# Designing a minibinder for a Bacteroidota effector binding protein

The target is a transcription activator effector binding protein from Bacteroidota, possibly a single domain of it: MKPSIIEIEEKRLIGISMEMSFENYCVVELWKQFMPRKNEIANRVSNDLISATYYKEHHFKDFNIQNIFEKCAAVEVSDLEQIPAGMESFILNGGLYAVFHYKGLNTNDSIYRYIYFDWIPKSGYELDHRPHFEILGSKYKNNDTDSEEEIWIPVKPKL

The starting design is a 65-residue minibinder: MTPDEKFIENLERLKKKAEETGLSMGLGYAQQHYHFLKLSEESQKKIKEYFKKNDPKLYKKMFGN

Folding the sequences together gives this model.
């Protein structure tokens, strides 16, 4: 399935993050800490949850499972004036994104195989050094084949 | 260490971590394959030959079809 190519303004997030790597992959711990506190964020713009990943500049140039990245569990907010204790703010940069709509089990990795193996290499686009993120909306469900989510990949036209 | 040797070590460690933790590492496998596509044709050939011989199941997952 082809993605939508969408240009957006920046998004402001409030949530928590953890530094991790594929060698020390702590996504379950991150979400276990965030989920009980998600309703503390008063000025969120919707009920959507956002999973964001902040890669180091070299991550896609010299891939290593020890490369550290920052993973965030967050919600989008209208402003950054009210940050609960123990939470932080984050920015999703504005610009051009390839947006993939995925329906299926949230543990199935076939969509990432399609994105990185098939779509990006054959597209007229390349990765841009901005955060990657997923929007987990009202149709997102754990361990359910009817689960839906959006995967947002920062891109720029190839030179 | 040569680019093919580094890639092989990295992929084998990722597989080991996936088995040890039970976590889905599909994003890691996908990004590893994205890196593979940027390697020289010589390095790609050596990597494929290594896994085809030494881990046919992983070969099929990463490079099959």
């Amino acid at each position: 399935m082809k993605p939508s190519i969408i240009e957006i303004e920046e998004k402001r997030l409030i949530g928590i993050s953890m530094e991790m790597s594929f060698e020390n992959y702590c996504v379950v711990e991150l979400w276990k800490q965030f989920m009980p506190r998600k309703n503390e964020i008063a000025n969120r713009v919707s009920n959507d949850l956002i999973s964001a990943t902040y890669y180091k500049e070299h991550h896609f140039k010299d891939f290593n499972i020890q490369n550290i990245f920052e993973k965030c569990a967050a919600v989008e907010v209208s402003d950054l004036e009210q940050i609960p204790a123990g939470m932080e703010s984050f920015i999703l940069n504005g610009g051009l994104y390839a947006v993939f709509h995925y329906k299926g089990l949230n543990t199935n990795d076939s969509i990432y195989r399609y994105i990185y193996f098939d779509w990006i290499p054959k597209s007229g686009y390349e990765l841009d050094h901005r955060p990657h993120f997923e929007i987990l909306g009202s149709k997102y469900k754990n361990n359910d084949t009817d689960s839906e989510e959006e995967i947002w990949i920062p891109v720029k036209p190839k030179l | 260490m040569t680019p093919d040797e580094k890639f092989i070590e990295n992929l084998e460690r990722l597989k080991k971590k996936a088995e040890e933790t039970g976590l889905s590492m599909g994003l890691g496998y996908a990004q590893q394959h994205y890196h593979f596509l940027k390697l020289s044709e010589e390095s790609q050939k050596k990597i494929k030959e290594y896994f085809k011989k030494n881990d046919p199941k992983l070969y099929k997952k990463m490079f099959g079809n």

The target site combines helical residues, including H59, F60, Y112, Y116 and F117, with loop residues such as F22, Y55 and D62 through Q66, and the strand residues E126 and L127. The binder faces it mainly with helices 1 and 2.

All structures and binding effects here are predicted by computation, not measured in a laboratory. Mutations always refer to the binder, and each variant is compared with the baseline, the best design so far.

## 1. What does N10->L + A30->F do to the starting design?

It is predicted to impair binding severely. In helix 1, L10 still touches target N64 but cannot make asparagine's hydrogen bond to the I65 backbone. In helix 2, A30 sits against target Y112 and Y116, and phenylalanine extends to D109 and R113. The missing bond, crowding, or both could be responsible.

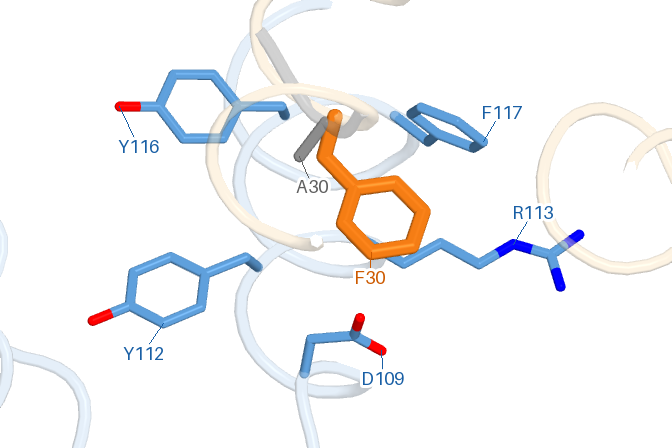
A30->F beside target D109, Y112, R113, Y116 and F117, with the old side chain gray, the new one orange and target residues blue. Here and below, any dashes link polar atoms that lie close in one sampled model; the text goes by what most predictions agree on, which may be fewer bonds.

## 2. How does Q32->A, in helix 2, fare?

This variant is superior by the score and becomes the baseline. Alanine keeps glutamine's contact with target F63, while binder F7, L14 and H35 gain contacts with target F63, F22 and D62, respectively. The smaller side chain may let its neighbours settle against the target.

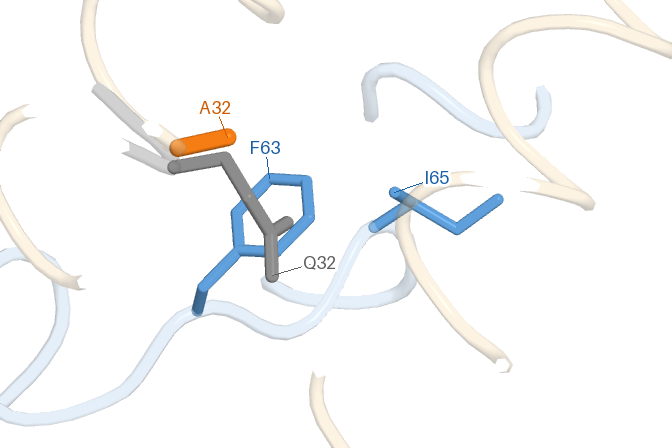
Q32->A with target F63 and I65.

## 3. What follows from L11->M + K17->L in helix 1?

The pair is predicted to impair binding, so the baseline stays. L11 only grazes target F63, and methionine finds no steady partner. K17 rests against target E23, whereas leucine merely brushes F22 and E23. Lysine plausibly suits this acidic neighbour better, though the two mutations cannot be separated.

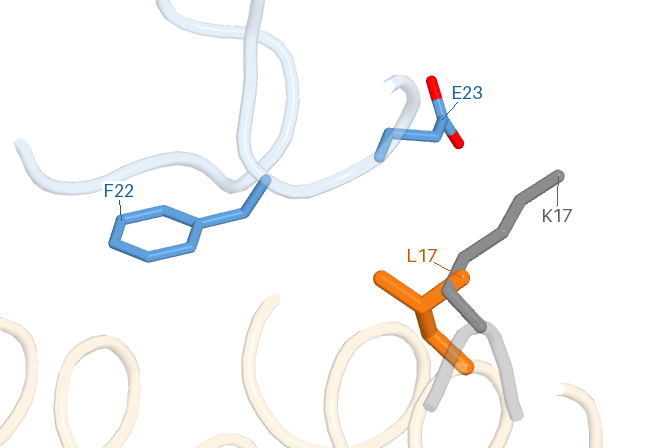
K17->L with target F22 and E23.

## 4. What is the effect of N10->K + Y34->G?

By the score, the variant is far inferior. K10 forms a salt bridge with target D62 and trades its hydrogen bond to the I65 backbone for one to F63. Glycine gives up Y34's packing against target F60, Y116, I120 and L127. Stripping that ring away, and probably loosening helix 2, is a likely cost, but it is not tested alone.

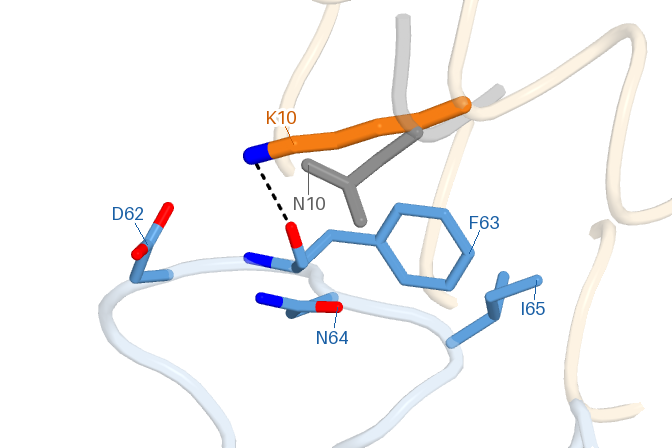
N10->K with target D62, F63, N64 and I65.

## 5. Where does N10->T + A32->V leave the design?

Predicted binding is greatly impaired. The shorter T10 touches target F63 but loses N64 and the hydrogen bond to I65. V32 still meets F63, yet the three neighbouring contacts gained with A32 disappear. Both new residues branch near the backbone, which helices tend to disfavor.

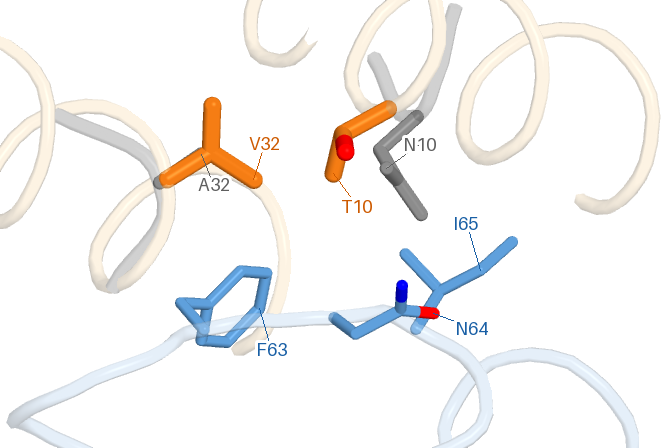
N10->T + A32->V with target F63, N64 and I65.

## 6. How does L27->V + A32->Q compare?

It is inferior by the score. V27, in helix 2, keeps leucine's partners, target F22 and Y112. With glutamine back at 32, binder F7 and H35 lose target F63 and D62, respectively. Undoing variant 2 could explain the decline, leaving valine's effect uncertain.

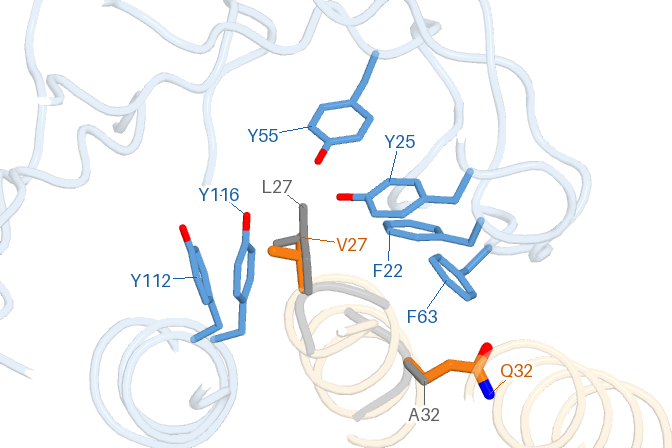
L27->V + A32->Q with target F22, Y25, Y55, F63, Y112 and Y116.

## 7. What happens with H35->Y in helix 2?

Predicted binding is essentially unchanged, and H35 stays. Tyrosine retains histidine's contacts with target D62 and F63 and adds K61. Either ring seems to suit this loop edge.

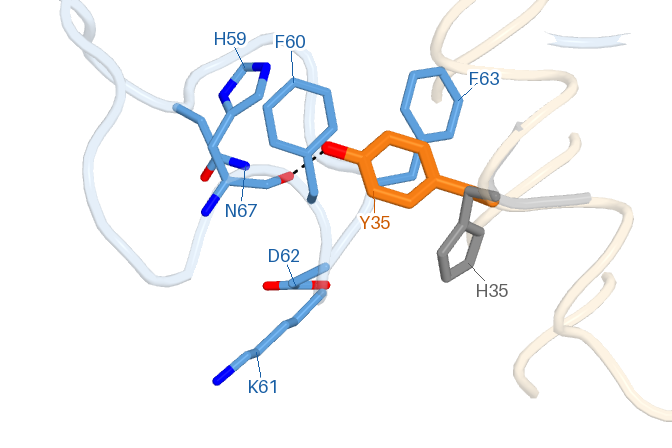
H35->Y with target H59, F60, K61, D62, F63 and N67.

## 8. What does M25->E + A30->E bring?

These mutations are predicted to impair binding. In the binder's loop, M25 lies against target Y25, a contact glutamate loses. E30 reaches target R113 and F117 but also approaches D109, another negative charge. Repulsion, bulk and lost hydrophobic packing are all plausible causes.

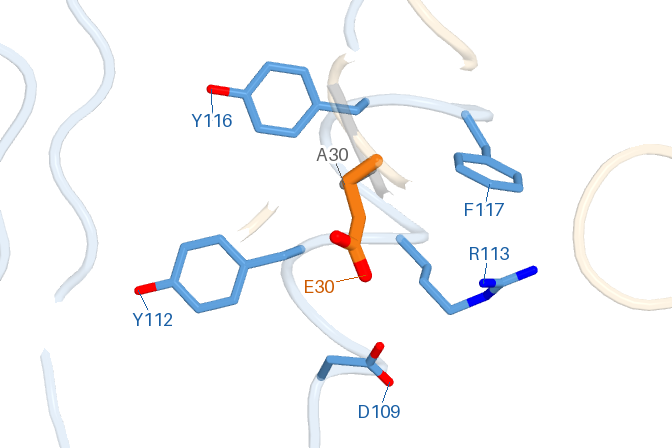
A30->E with target D109, Y112, R113, Y116 and F117.

## 9. How does the design respond to Y29->I in helix 2?

The score is about level, so the mutation is not kept. Both side chains only skim target F117, suggesting that this position contributes little directly.

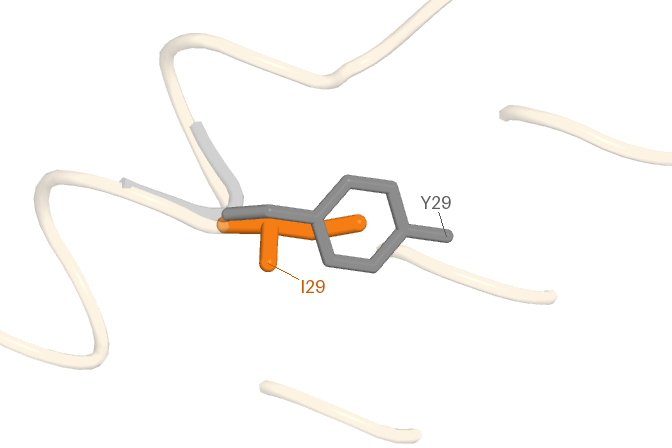
Y29->I, with no target residue near enough to draw.

## 10. What comes of L11->R + A30->Y?

Binding is predicted to be strongly impaired. R11 makes firmer contact with target F63 than leucine does. Y30 keeps target Y116 but exchanges Y112 for F60 and L127. Meanwhile, binder Q31 loses target F22, Y116 and its hydrogen bond to Y55. The large ring may displace its neighbour, although arginine could contribute too.

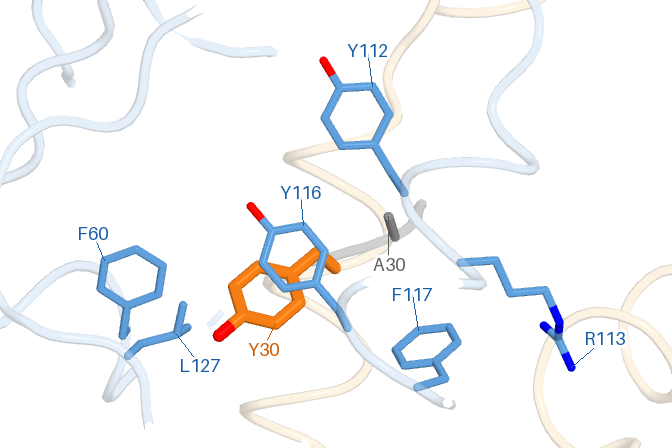
A30->Y with target F60, Y112, R113, Y116, F117 and L127.

## 11. What does L23->A do in the binder's loop?

This variant is inferior by the score. Leucine rests on target Y25, which alanine hardly reaches. Covering that ring with a larger hydrophobic side chain appears useful in this baseline.

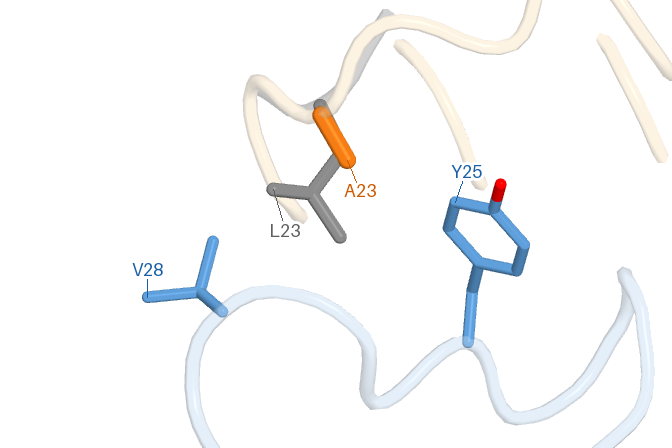
L23->A with target Y25 and V28.

## 12. How does A30->L fare by itself?

It is predicted to impair binding sharply. The binder shifts, and L30 leaves target Y112 to touch F60, Y116, L127 and H132. Binder L27 also loses Y112, while Q31 loses Y116 and its bond to Y55. This single mutation supports what the phenylalanine, glutamate and tyrosine variants suggest: helix 2 needs a small residue here to seat properly.

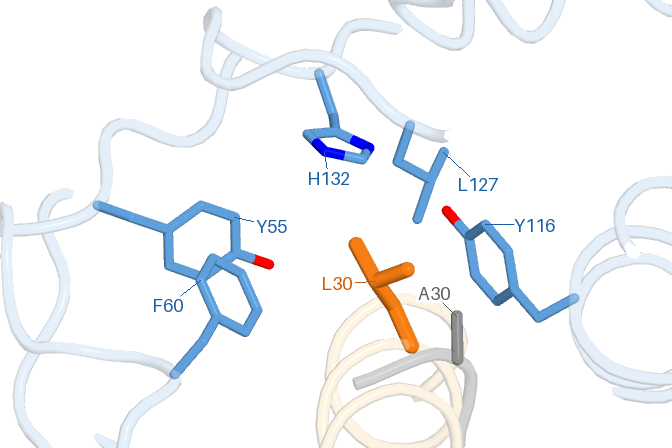
A30->L with target Y55, F60, Y116, L127 and H132, the old binder overlaid on the new pose.

## 13. What is the result of L14->F in helix 1?

The variant is far inferior by the score. Phenylalanine keeps leucine's partners, target F22 and I65, but binder F7 loses target F63, and both L23 and M25 lose target Y25. The ring may be too bulky, disturbing the packing around it.

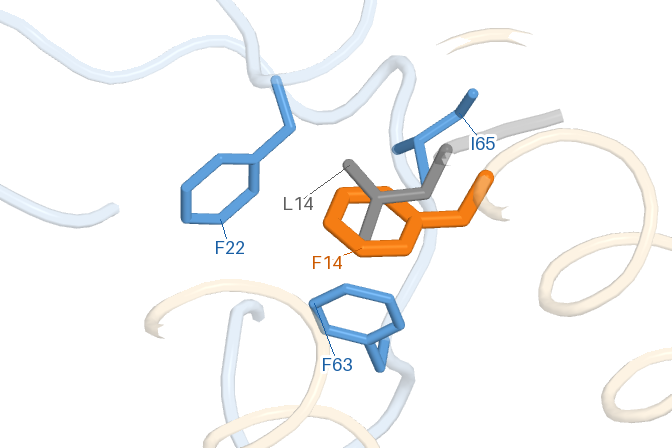
L14->F with target F22, F63 and I65.

## 14. What about L37->S in helix 2?

Predicted binding barely moves, and L37 stays. Serine gives up leucine's contact with target P121 and finds no steady replacement, so that contact appears dispensable.

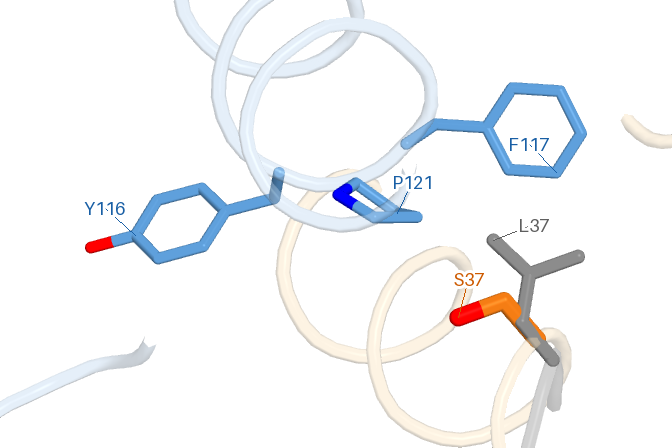
L37->S with target Y116, F117 and P121.

## 15. How does K6->D + Q31->L perform?

The pair is predicted to impair binding heavily. In helix 1, D6 loses lysine's salt bridge to target D62. In helix 2, L31 packs against target F22, Y55 and F60, but loses Y116 and cannot make glutamine's hydrogen bonds to Y55 and H59. Each mutation removes polar pairing, so either could be costly.

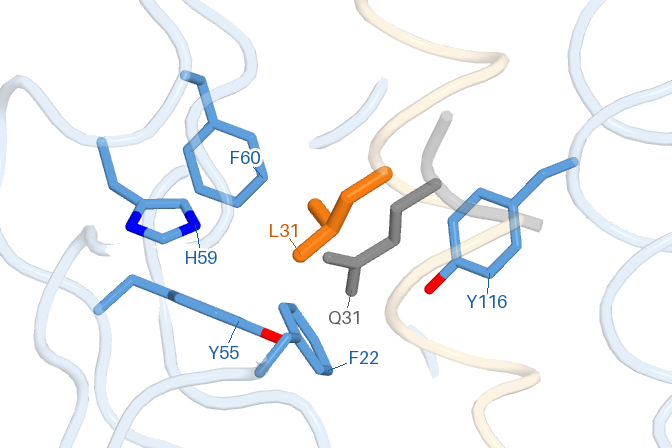
Q31->L with target F22, Y55, H59, F60 and Y116.

## 16. What does L14->I + Q31->H change?

It is predicted to improve binding and becomes the baseline. I14 keeps target I65 but releases F22. H31 preserves the hydrogen bond to target H59, replaces the bond to Y55 with packing, and adds F63 to its contacts with F22, F60 and Y116. A polar ring plausibly suits this aromatic pocket, but neither mutation can be credited alone.

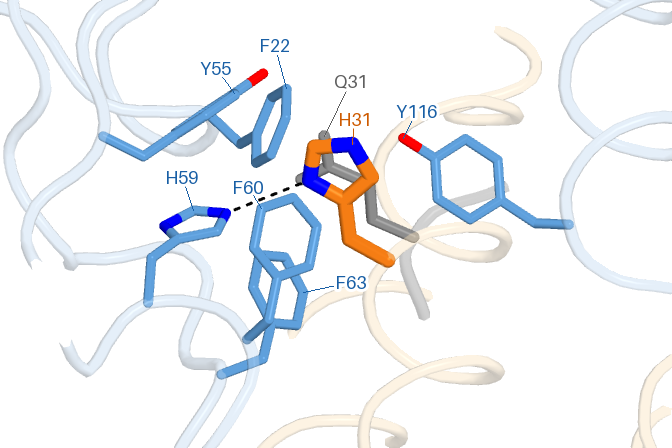
Q31->H with target F22, Y55, H59, F60, F63 and Y116.

## 17. What effect does K61->Y have in helix 4?

The score is much the same, so the binder keeps K61. Its hydrogen bond to target R113 uses the binder's backbone and survives the mutation. Tyrosine adds packing against R113 without evident benefit.

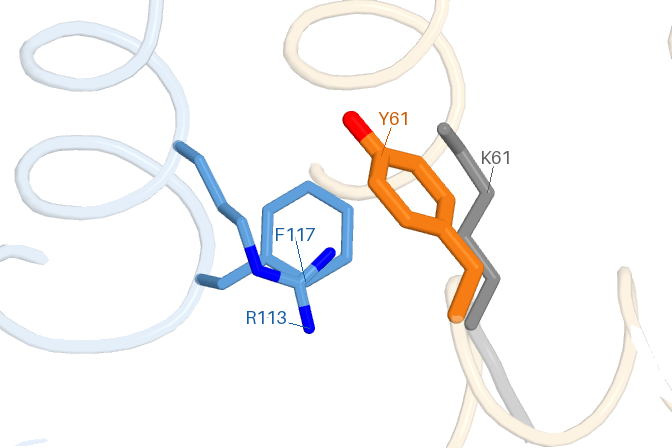
K61->Y with target R113 and F117.

## The resulting design

The best design overall is variant 16, which carries L14->I + Q31->H + Q32->A. It is superior to the start by the score, and its interface is predicted with confidence.

Its sequence is: MTPDEKFIENLERIKKKAEETGLSMGLGYAHAHYHFLKLSEESQKKIKEYFKKNDPKLYKKMFGN

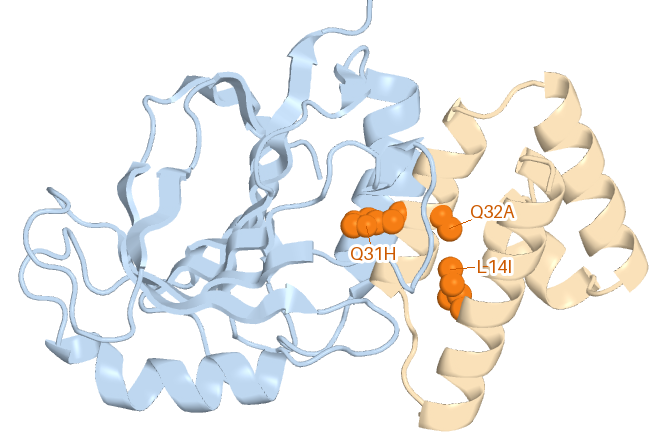
The whole final complex, with the target pale blue, the binder pale orange and side chains that differ from the start as orange spheres.

## What this target wants

The predictions favor a helix 2 seated closely against the target's aromatic residues. Alanine is preferred at binder position 30, facing target Y112 and Y116, and at 32, facing F63. Between them, position 31 appears to need a side chain that both packs and hydrogen-bonds to target H59, as histidine does. Binder L27 and Y34 supply hydrophobic packing on either side, although neither is tested alone.

In helix 1, the predictions favor leucine or isoleucine at 14, against target I65. Paired mutations more tentatively support N10 for backbone hydrogen bonds, and K6 and K17 near target D62 and E23. In the loop, leucine is favored over alanine at 23, though its contact with target Y25 is absent from the final model.

Binder positions 29, 35, 37 and 61 tolerate the substitutions tried. The changes to avoid are bulk at 30 or 32, phenylalanine at 14 and, less certainly, a negative charge near target D109 or the loss of the polar pairings above. Added contacts do not reliably improve predicted binding, especially when the new side chain displaces its neighbours.